A glutamine sits in the middle of a helical face of the flagellar protein FliT from Psychromonas, with leucines and tyrosines nearby and charged residues farther out. That face was the site for a nanobody of 119 residues. Nothing here went through an assay: the structures and all effects on binding are a model's predictions.

The target sequence: MRDNALQQSYIKQVKLLTGGLQRATEHEDLDQISKYEAVIEKLLTDLAGKEIPPALRLALSKLKVQHEQTSEIITEKLNDVKSALVNLNKSKKRMGAYSQSSITNIIVKA

The starting nanobody: QVQLVESGGGLVQAGGSLRLSCAASGYTDSILLMGWYRQAPGKERELVAGIFISLGDPYYADSVKGRFTISRDNAKNTVYLQMNSLKPEDTAVYYCAARRRGSFPFDYWGQGTQVTVSS

Structure prediction before any mutation:
């Protein structure tokens, strides 16, 4: 990635998304968290296999920290939901929404 | 699949304002973000502003922050760039650009609209 305009665009995008995810996490707003994470995943897919400049790498590292913080909050809320769903029988369909997997590898290459 | 048409360019005195429009048509549901870039003669194209379509969150180049505002009208599939406090160094061809999911860097570009700021 050698285009200055493109590099600056991605840095601005990553910083914006990090702040948005932070605010959604602070408000425990699961719908907003899901929307930001979906856009973040698409951005990271776009960056996959590309050479990442130092400034963009720094911005991505901060996004990774925020994702880890968000994951901790989500895990805690998932445990609360699992406890509530035990009384409703086998409503297993939504308990795994933020379990593992597709969120844990959000940073492509740093 | 997506066509972008810019309008609103022109000649304006320093300190003045202009509003650019970019109308998108076609399969606009696939658009992740839209943005504005500009290029002055003999210079590299540079970022001006962008907006995530699903989130509504805008971002700006440092050189225009506080003076320019990007916005979206969902009903018209149009993004706007409100340019206030214009300076001669804002003189450029302004391009609307859109990115679909899974494409890099931007799939679709408008043909550009000239903005000229005189002192």
């Amino acid at each position: 990635m050698r285009d200055n305009a493109l590099q600056q665009s991605y840095i601005k995008q990553v910083k914006l998304l990090t702040g948005g995810l932070q605010r959604a996490t602070e408000h425990e707003d699961l719908d907003q968290i899901s929307k930001y994470e979906a856009v973040i995943e698409k951005l990271l897919t776009d960056l996959a296999g590309k050479e990442i400049p130092p400034a963009l790498r720094l911005a991505l590292s901060k996004l990774k920290v925020q994702h880890e913080q968000t994951s901790e909050i989500i895990t805690e809320k998932l445990n609360d939901v699992k406890s509530a769903l035990v009384n409703l029988n086998k409503s297993k369909k939504r308990m795994g929404a933020y379990s593992q997997s597709s969120i844990t590898n959000i940073i492509v290459k740093a | 699949q997506v066509q972008l048409v810019e309008s609103g360019g022109g000649l304006v005195q320093a300190g003045g304002s202009l509003r650019l429009s970019c109308a998108a048509s076609g399969y606009t549901d696939s658009i992740l973000l839209m943005g504005w870039y500009r290029q002055a003669p003999g210079k590299e194209r540079e970022l001006v502003a962008g907006i995530f379509i699903s989130l509504g969150d805008p971002y700006y180049a440092d050189s225009v922050k506080g003076r320019f505002t990007i916005s979206r009208d969902n009903a018209k599939n149009t993004v706007y760039l409100q340019m206030n406090s214009l300076k001669p160094e804002d003189t450029a061809v302004y391009y609307c650009a859109a990115r679909r999911r899974g494409s890099f860097p931007f799939d679709y570009w408008g043909q550009g609209t000239q903005v000229t700021v005189s002192s």

Numbering runs sequentially along each chain, without an antibody scheme. At the start, the binder's CDR2 laid Phe52, Leu55 and Tyr59 across a patch formed by the target's Gln13, Leu16, Leu17, Tyr36 and Val39. The framework met the target's Ala5, Ser9 and Lys12, while CDR1 reached Gln13 and Lys42, and CDR3 reached Tyr10, Lys42, Asp46 and Lys50. Each step edited the template, meaning the best design so far, and was compared with it.

## Step 1: CDR2 and CDR3 together

The takeaway for Leu55Thr, Asp57Ala, Arg99Lys and Pro105Lys was that predicted binding deteriorated sharply. The variant could not be placed reliably, so the template stayed. The binder's Leu55 had rested against the target's Lys35, Tyr36 and Val39, Asp57 had hydrogen-bonded to Tyr36, and Arg99 to Tyr10; Pro105 had no steady partner. Threonine offers less nonpolar surface and alanine has no side-chain hydrogen bonds, but the blame cannot be divided among the edits.

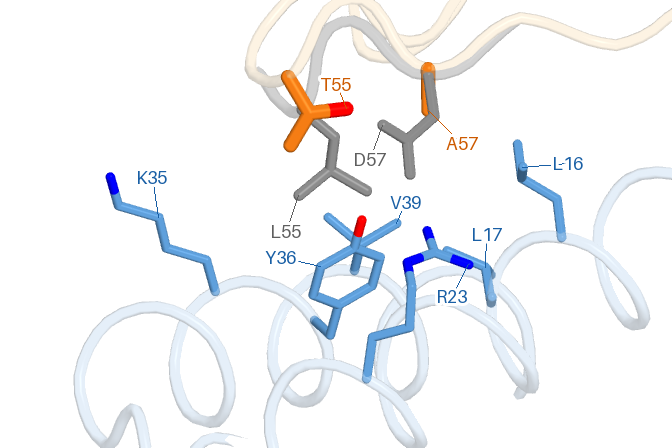
Leu55Thr and Asp57Ala laid onto the template's pose near the target's Leu16, Tyr36 and Val39, with old side chains gray, new ones orange and target residues blue. Dashes in these pictures mark polar contacts in a single prediction; the text counts only contacts that most of the models share.

## Step 2: Positions 57 and 101

For the Asp57Thr and Arg101Leu variant, the computed strength of binding shrank greatly. No dependable pose emerged, and the edits were dropped. Leucine would have removed a like-charge encounter between the binder's Arg101 and the target's Lys42. Threonine, however, is shorter-reaching than aspartate and uncharged, and may have missed the hydrogen bond to the target's Tyr36.

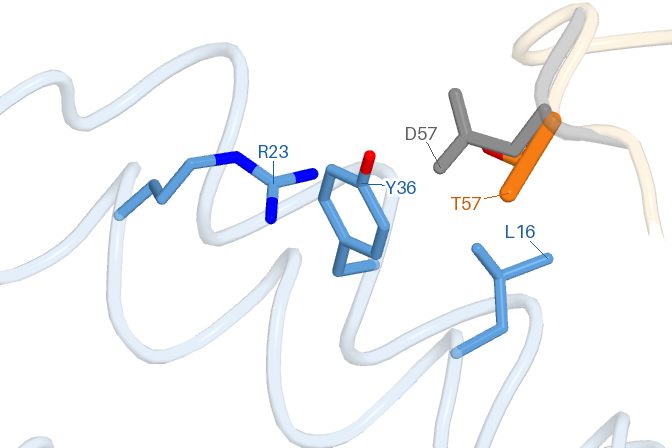
Asp57Thr laid onto the template's pose, with the target's Leu16, Arg23 and Tyr36.

## Step 3: Three CDR2 positions and 105

What happened to predicted binding with Phe52Asn, Leu55Val, Asp57Thr and Pro105Ser was that it went far down. The placement was again uncertain, and the template stood. The binder's Phe52 had covered the target's Gln13, Leu16, Leu17 and Val39. A small amide there and a shorter side chain at 55 would plausibly leave much of this greasy patch uncovered, though neither was tested alone.

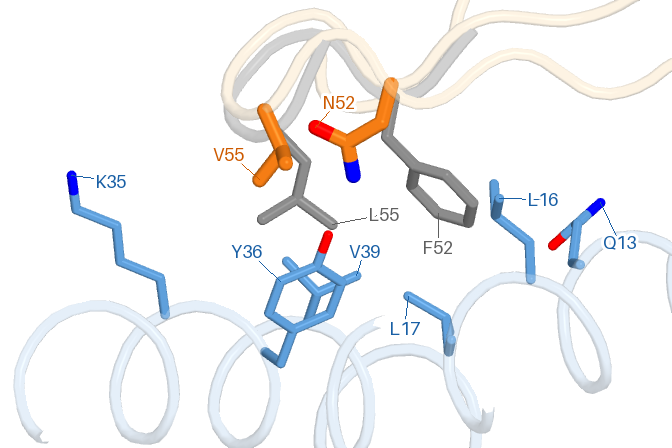
Phe52Asn and Leu55Val laid onto the template's pose, with the target's Gln13, Leu16, Leu17, Tyr36 and Val39.

## Step 4: Position 105

For the binder in complex with the target, Pro105Glu was predicted to be a strongly affinity-enhancing edit, and it became the template. Where proline had made no steady contact, glutamate only grazed the target's Leu6. The gains lay elsewhere: the binder's Tyr59 acquired a hydrogen bond to the target's Ser9, Arg99 one to Gln13, and the Gly102 backbone one to Asp46. The effect was probably indirect, with glutamate favoring a CDR3 conformation that seated the binder better.

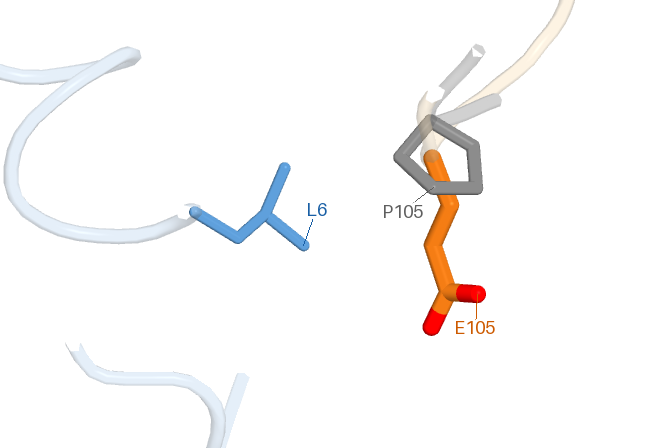
Pro105Glu beside the target's Leu6.

## Step 5: Two CDR1 leucines

Next came Leu32Ser and Leu33Val, which were predicted to hurt binding badly. The model found no convincing arrangement, and both leucines stayed. The binder's Leu32 had leaned on the target's Lys42, and Leu33 on Gln13. Both of those polar residues have hydrocarbon stems that a leucine can cover, and the shorter replacements may have fallen short of them.

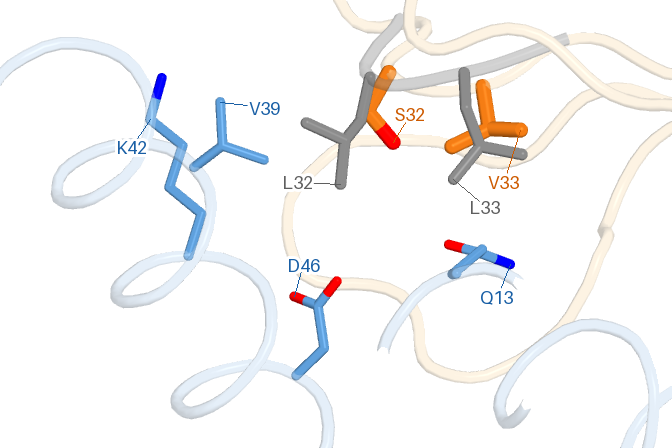
Leu32Ser and Leu33Val with the target's Gln13, Val39, Lys42 and Asp46.

## Step 6: Positions 58, 59, 102 and 103

The upshot of Pro58Asp, Tyr59Gly, Gly102Trp and Ser103Tyr was a steep deterioration in modelled binding. With no trustworthy pose, the set was discarded. Glycine removed the binder's Tyr59 side chain, which had hydrogen-bonded to the target's Ser9 and Gln13 and lain against Lys12 and Leu16. Meanwhile, bulky rings arrived where the Gly102 backbone had bonded to the target's Asp46. Either could have been costly; Pro58 and Ser103 had made only light contact.

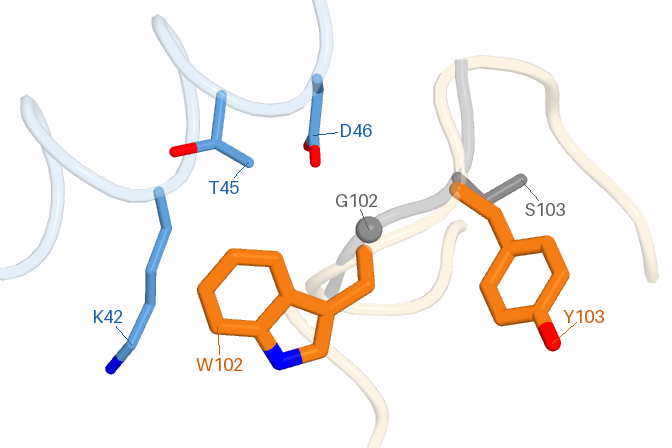
Gly102Trp and Ser103Tyr laid onto the template's pose, with the target's Lys42, Thr45 and Asp46.

## Step 7: Position 105 again

For the Glu105Gly variant, the expected strength of binding fell a long way, so glutamate was kept. Glycine brushed the target's Leu6 and Tyr10, much as glutamate had brushed Leu6, and these contacts do not explain the loss. Simply removing proline was evidently not enough in step 4. Glutamate may support a loop shape that neither rigid proline nor flexible glycine favors.

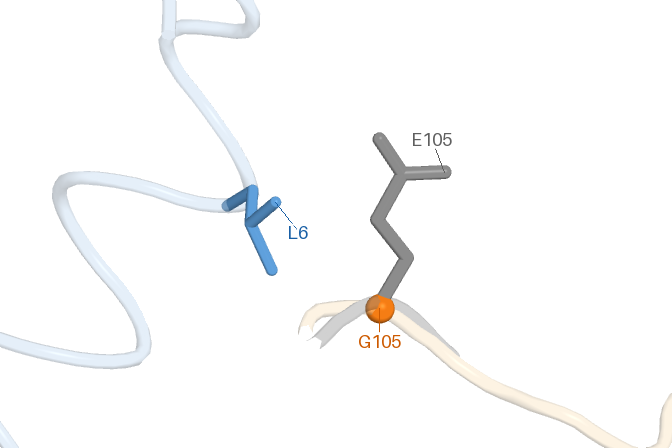
Glu105Gly beside the target's Leu6.

## Step 8: Positions 99 and 104

With Arg99Lys and Phe104Leu, predicted binding went down heavily. The pose became unreliable, and the template was unchanged. The binder's Arg99 had lain against the target's Tyr10, hydrogen-bonded to Gln13 and formed a salt bridge with Asp46. Phe104 had nestled among the target's Met1, Leu6, Tyr10, Leu47 and Lys50. Both edits look conservative, but lysine lacks arginine's flat, branched hydrogen-bonding group, and leucine lacks the broad ring. Either loss might account for the result.

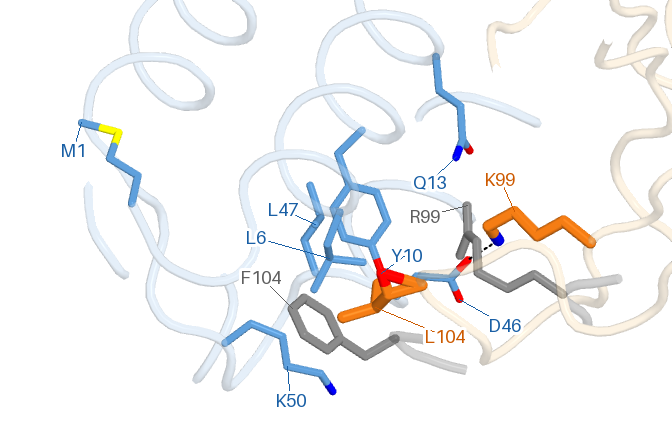
Phe104Leu and Arg99Lys with the target's Leu6, Tyr10, Gln13, Asp46 and Leu47.

## Step 9: All three loops

The combination of Leu32Tyr, Ser54Ala, Arg101Pro and Ser103Ala was computed to enhance affinity, and all four edits entered the template. The binder's Tyr32 kept leucine's contact with the target's Lys42 and also reached Asp46, hydrogen-bonding to it. Pro101 stayed against Lys42 without arginine's competing positive charge. Neither alanine held a steady contact, where the serines had made faint ones.

There were costs: the binder's Arg99 lost its salt bridge to the target's Asp46, and Phe104 lost its contact with Leu6 and its backbone bond to Tyr10. A better match to the Lys42 and Asp46 pair is a reasonable reading, but no single edit can take the credit.

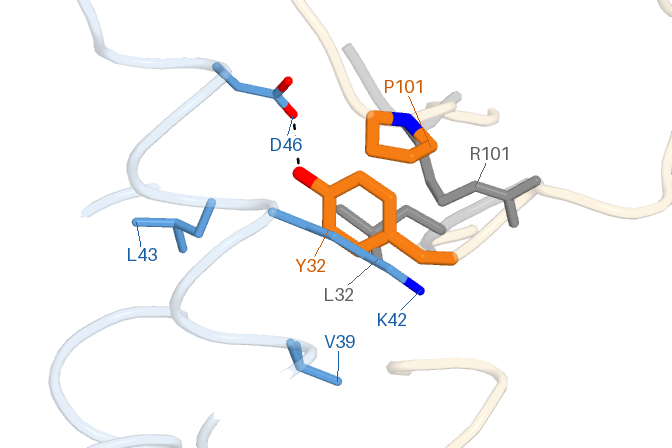
Leu32Tyr and Arg101Pro with the target's Val39, Lys42, Leu43 and Asp46.

## Step 10: Position 33

Leu33Met was predicted to do binding considerable harm and was not kept. Methionine lay against the target's Gln13 just as leucine had. The binder even regained the salt bridge from Arg99 to the target's Asp46, added a backbone bond from Ala103 to Asp46, and brought Glu105 against Leu6. The contacts therefore do not explain the outcome, a reminder that more of them need not mean a better design.

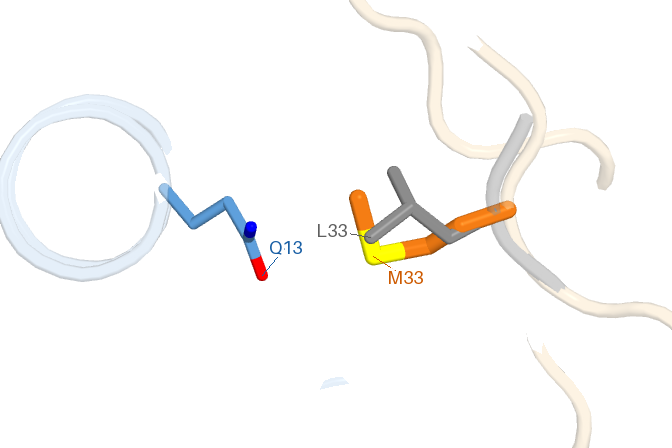
Leu33Met beside the target's Gln13.

## Step 11: Position 52

The takeaway for Phe52Tyr was a severe deterioration in predicted binding. The model could no longer settle on a pose, and phenylalanine stayed. The edit added only a hydroxyl, but on a ring that had sat against the target's Gln13, Leu16, Leu17 and Val39. Burying a polar group in such largely nonpolar surroundings probably carried a cost.

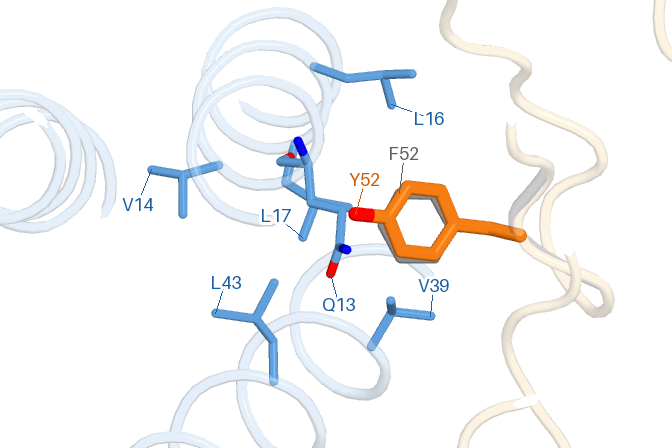
Phe52Tyr laid onto the template's pose, with the target's Gln13, Leu16, Leu17, Val39 and Leu43.

## Step 12: Positions 52, 58, 59 and 99

For the variant carrying Phe52Tyr, Pro58Gly, Tyr59Phe and Arg99Tyr, the modelled strength of binding dropped markedly, and the template held. This time there was a pose to inspect. The binder's Tyr52 kept the old packing and hydrogen-bonded to the target's Gln13, while Gly58 skimmed Leu16 as proline had. Phe59 kept its packing but lost the hydrogen bonds to Ser9 and Gln13, and Tyr99 left Tyr10 and Gln13 to bond with Asp46.

The binder's Leu33 also came away from the target's Gln13, although Leu47 gained contact with Lys12 and Asp57 a salt bridge to Arg23. Tyrosine could evidently fit at 52, but the disrupted network around Gln13 may have outweighed the gains.

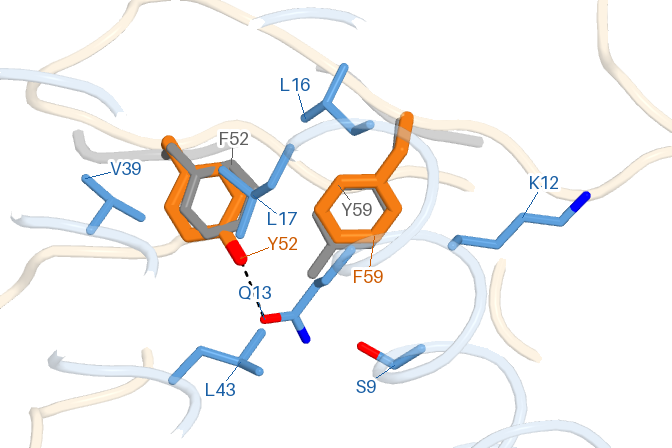
Phe52Tyr and Tyr59Phe with the target's Ser9, Lys12, Gln13, Leu16, Leu17 and Val39.

## Step 13: Positions 58 and 106

With Pro58Ala and Phe106Asn, predicted binding went up, and the pair was carried forward. The binder's Ala58 made the same glancing contact with the target's Leu16 as proline, and neither residue at 106 engaged the target steadily. The contacts offer no explanation; an effect on loop conformation is possible, from either edit or both.

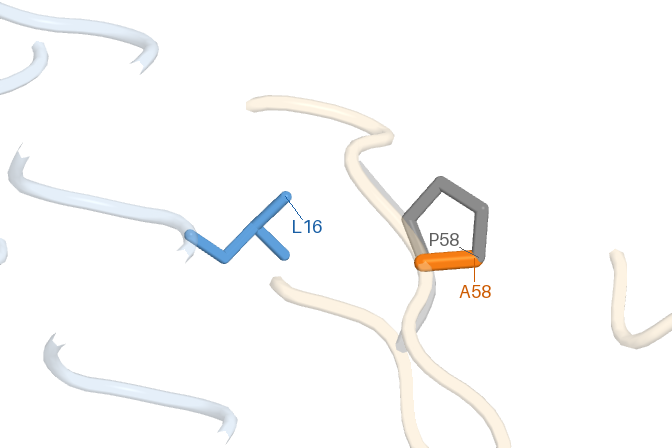
Pro58Ala beside the target's Leu16.

## Step 14: Position 55

In the modelled complex, Leu55Glu was a strongly affinity-reducing edit. It yielded no credible pose and was set aside. The binder's Leu55 had lain against the target's Lys35, Tyr36 and Val39. A nearby lysine might seem to invite an acid, but this spot appears to need nonpolar bulk, which also fits the multi-edit variants carrying threonine or valine here.

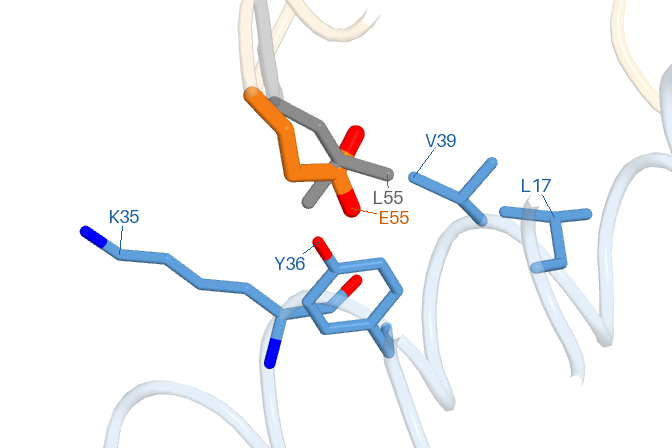
Leu55Glu laid onto the template's pose, with the target's Leu17, Lys35, Tyr36 and Val39.

## Step 15: Position 59 and CDR3

Then came Tyr59Gln, Arg100His, Pro101Glu and Gly102Tyr, which were expected to weaken binding greatly. The binding geometry was left in doubt, and none was retained. Glutamine can hydrogen-bond but cannot reproduce the ring that the binder's Tyr59 spread over the target's Lys12, Gln13 and Leu16. The other edits rebuilt the turn facing the target's Lys42 and Asp46. As in step 6, positions 59 and 102 changed together, so their effects remain entangled.

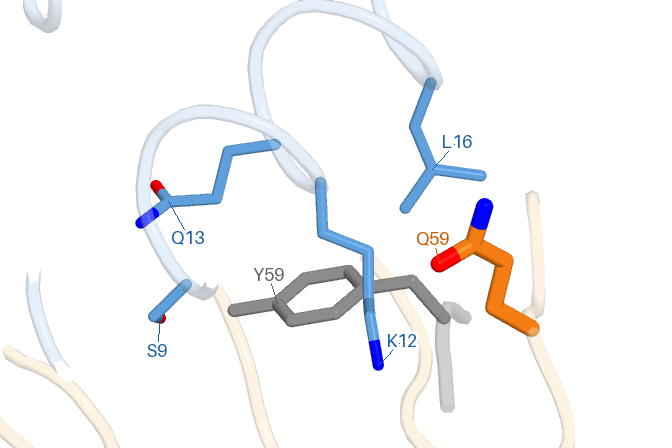
Tyr59Gln with the target's Ser9, Lys12, Gln13 and Leu16.

## Step 16: Position 100

The upshot of Arg100Ser was that predicted binding held about steady, and the template kept its arginine. Both residues only grazed the target's Asp46. The binder's Tyr32 gained packing against Asp46, while Tyr37 lost its packing against the target's Ser9. The long charged side chain at 100 seemed to contribute little.

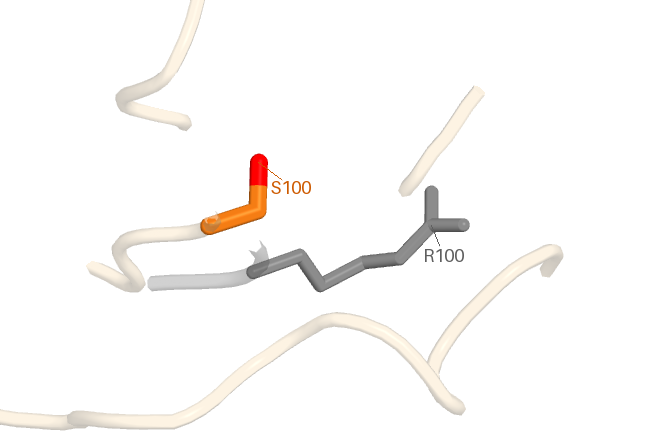
Arg100Ser, with no target residue near enough to be drawn.

## What the predictions favor

The best design was the template from step 13, carrying Leu32Tyr, Ser54Ala, Pro58Ala, Arg101Pro, Ser103Ala, Pro105Glu and Phe106Asn. It was predicted to bind far better than the start, with a confidently modelled interface.

Its sequence: QVQLVESGGGLVQAGGSLRLSCAASGYTDSIYLMGWYRQAPGKERELVAGIFIALGDAYYADSVKGRFTISRDNAKNTVYLQMNSLKPEDTAVYYCAARRPGAFENDYWGQGTQVTVSS

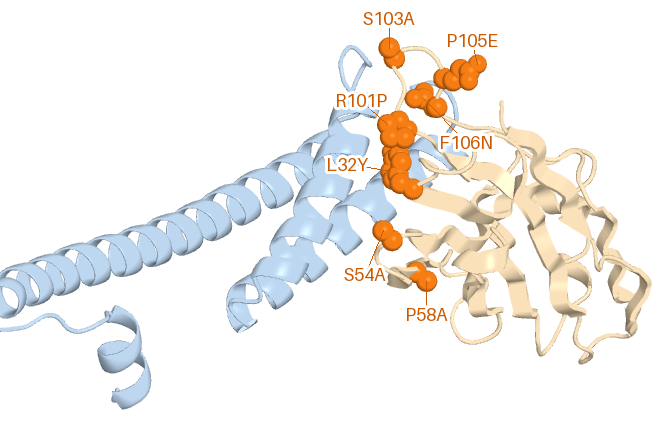
The whole final complex, with the target pale blue, the binder pale orange and the side chains that differ from the start as orange spheres.

The predictions favor nonpolar cover for the target's Leu16, Leu17, Tyr36 and Val39, supplied by the binder's Phe52 and Leu55, with Asp57 hydrogen-bonding to Tyr36 alongside. Around the target's Gln13, they favor leucine at 33, a ring with a hydroxyl at 59, and arginine at 99, though the last two were altered only alongside other edits. The unedited framework completed this side, with the binder's Tyr37 and Leu47 on the target's Ser9, and the Tyr60 backbone and Asp62 on Lys12.

At the target's Lys42 and Asp46, the favored combination was tyrosine at 32, uncharged proline at 101 and glycine at 102, whose backbone bonded to Asp46. Glutamate was preferred at 105 despite its scant contact, while position 100 tolerated serine. The models argue against a hydroxyl at 52, an acid at 55, methionine at 33 and glycine at 105, and, less directly, against shrinking the nonpolar side chains or crowding the CDR3 turn with large rings.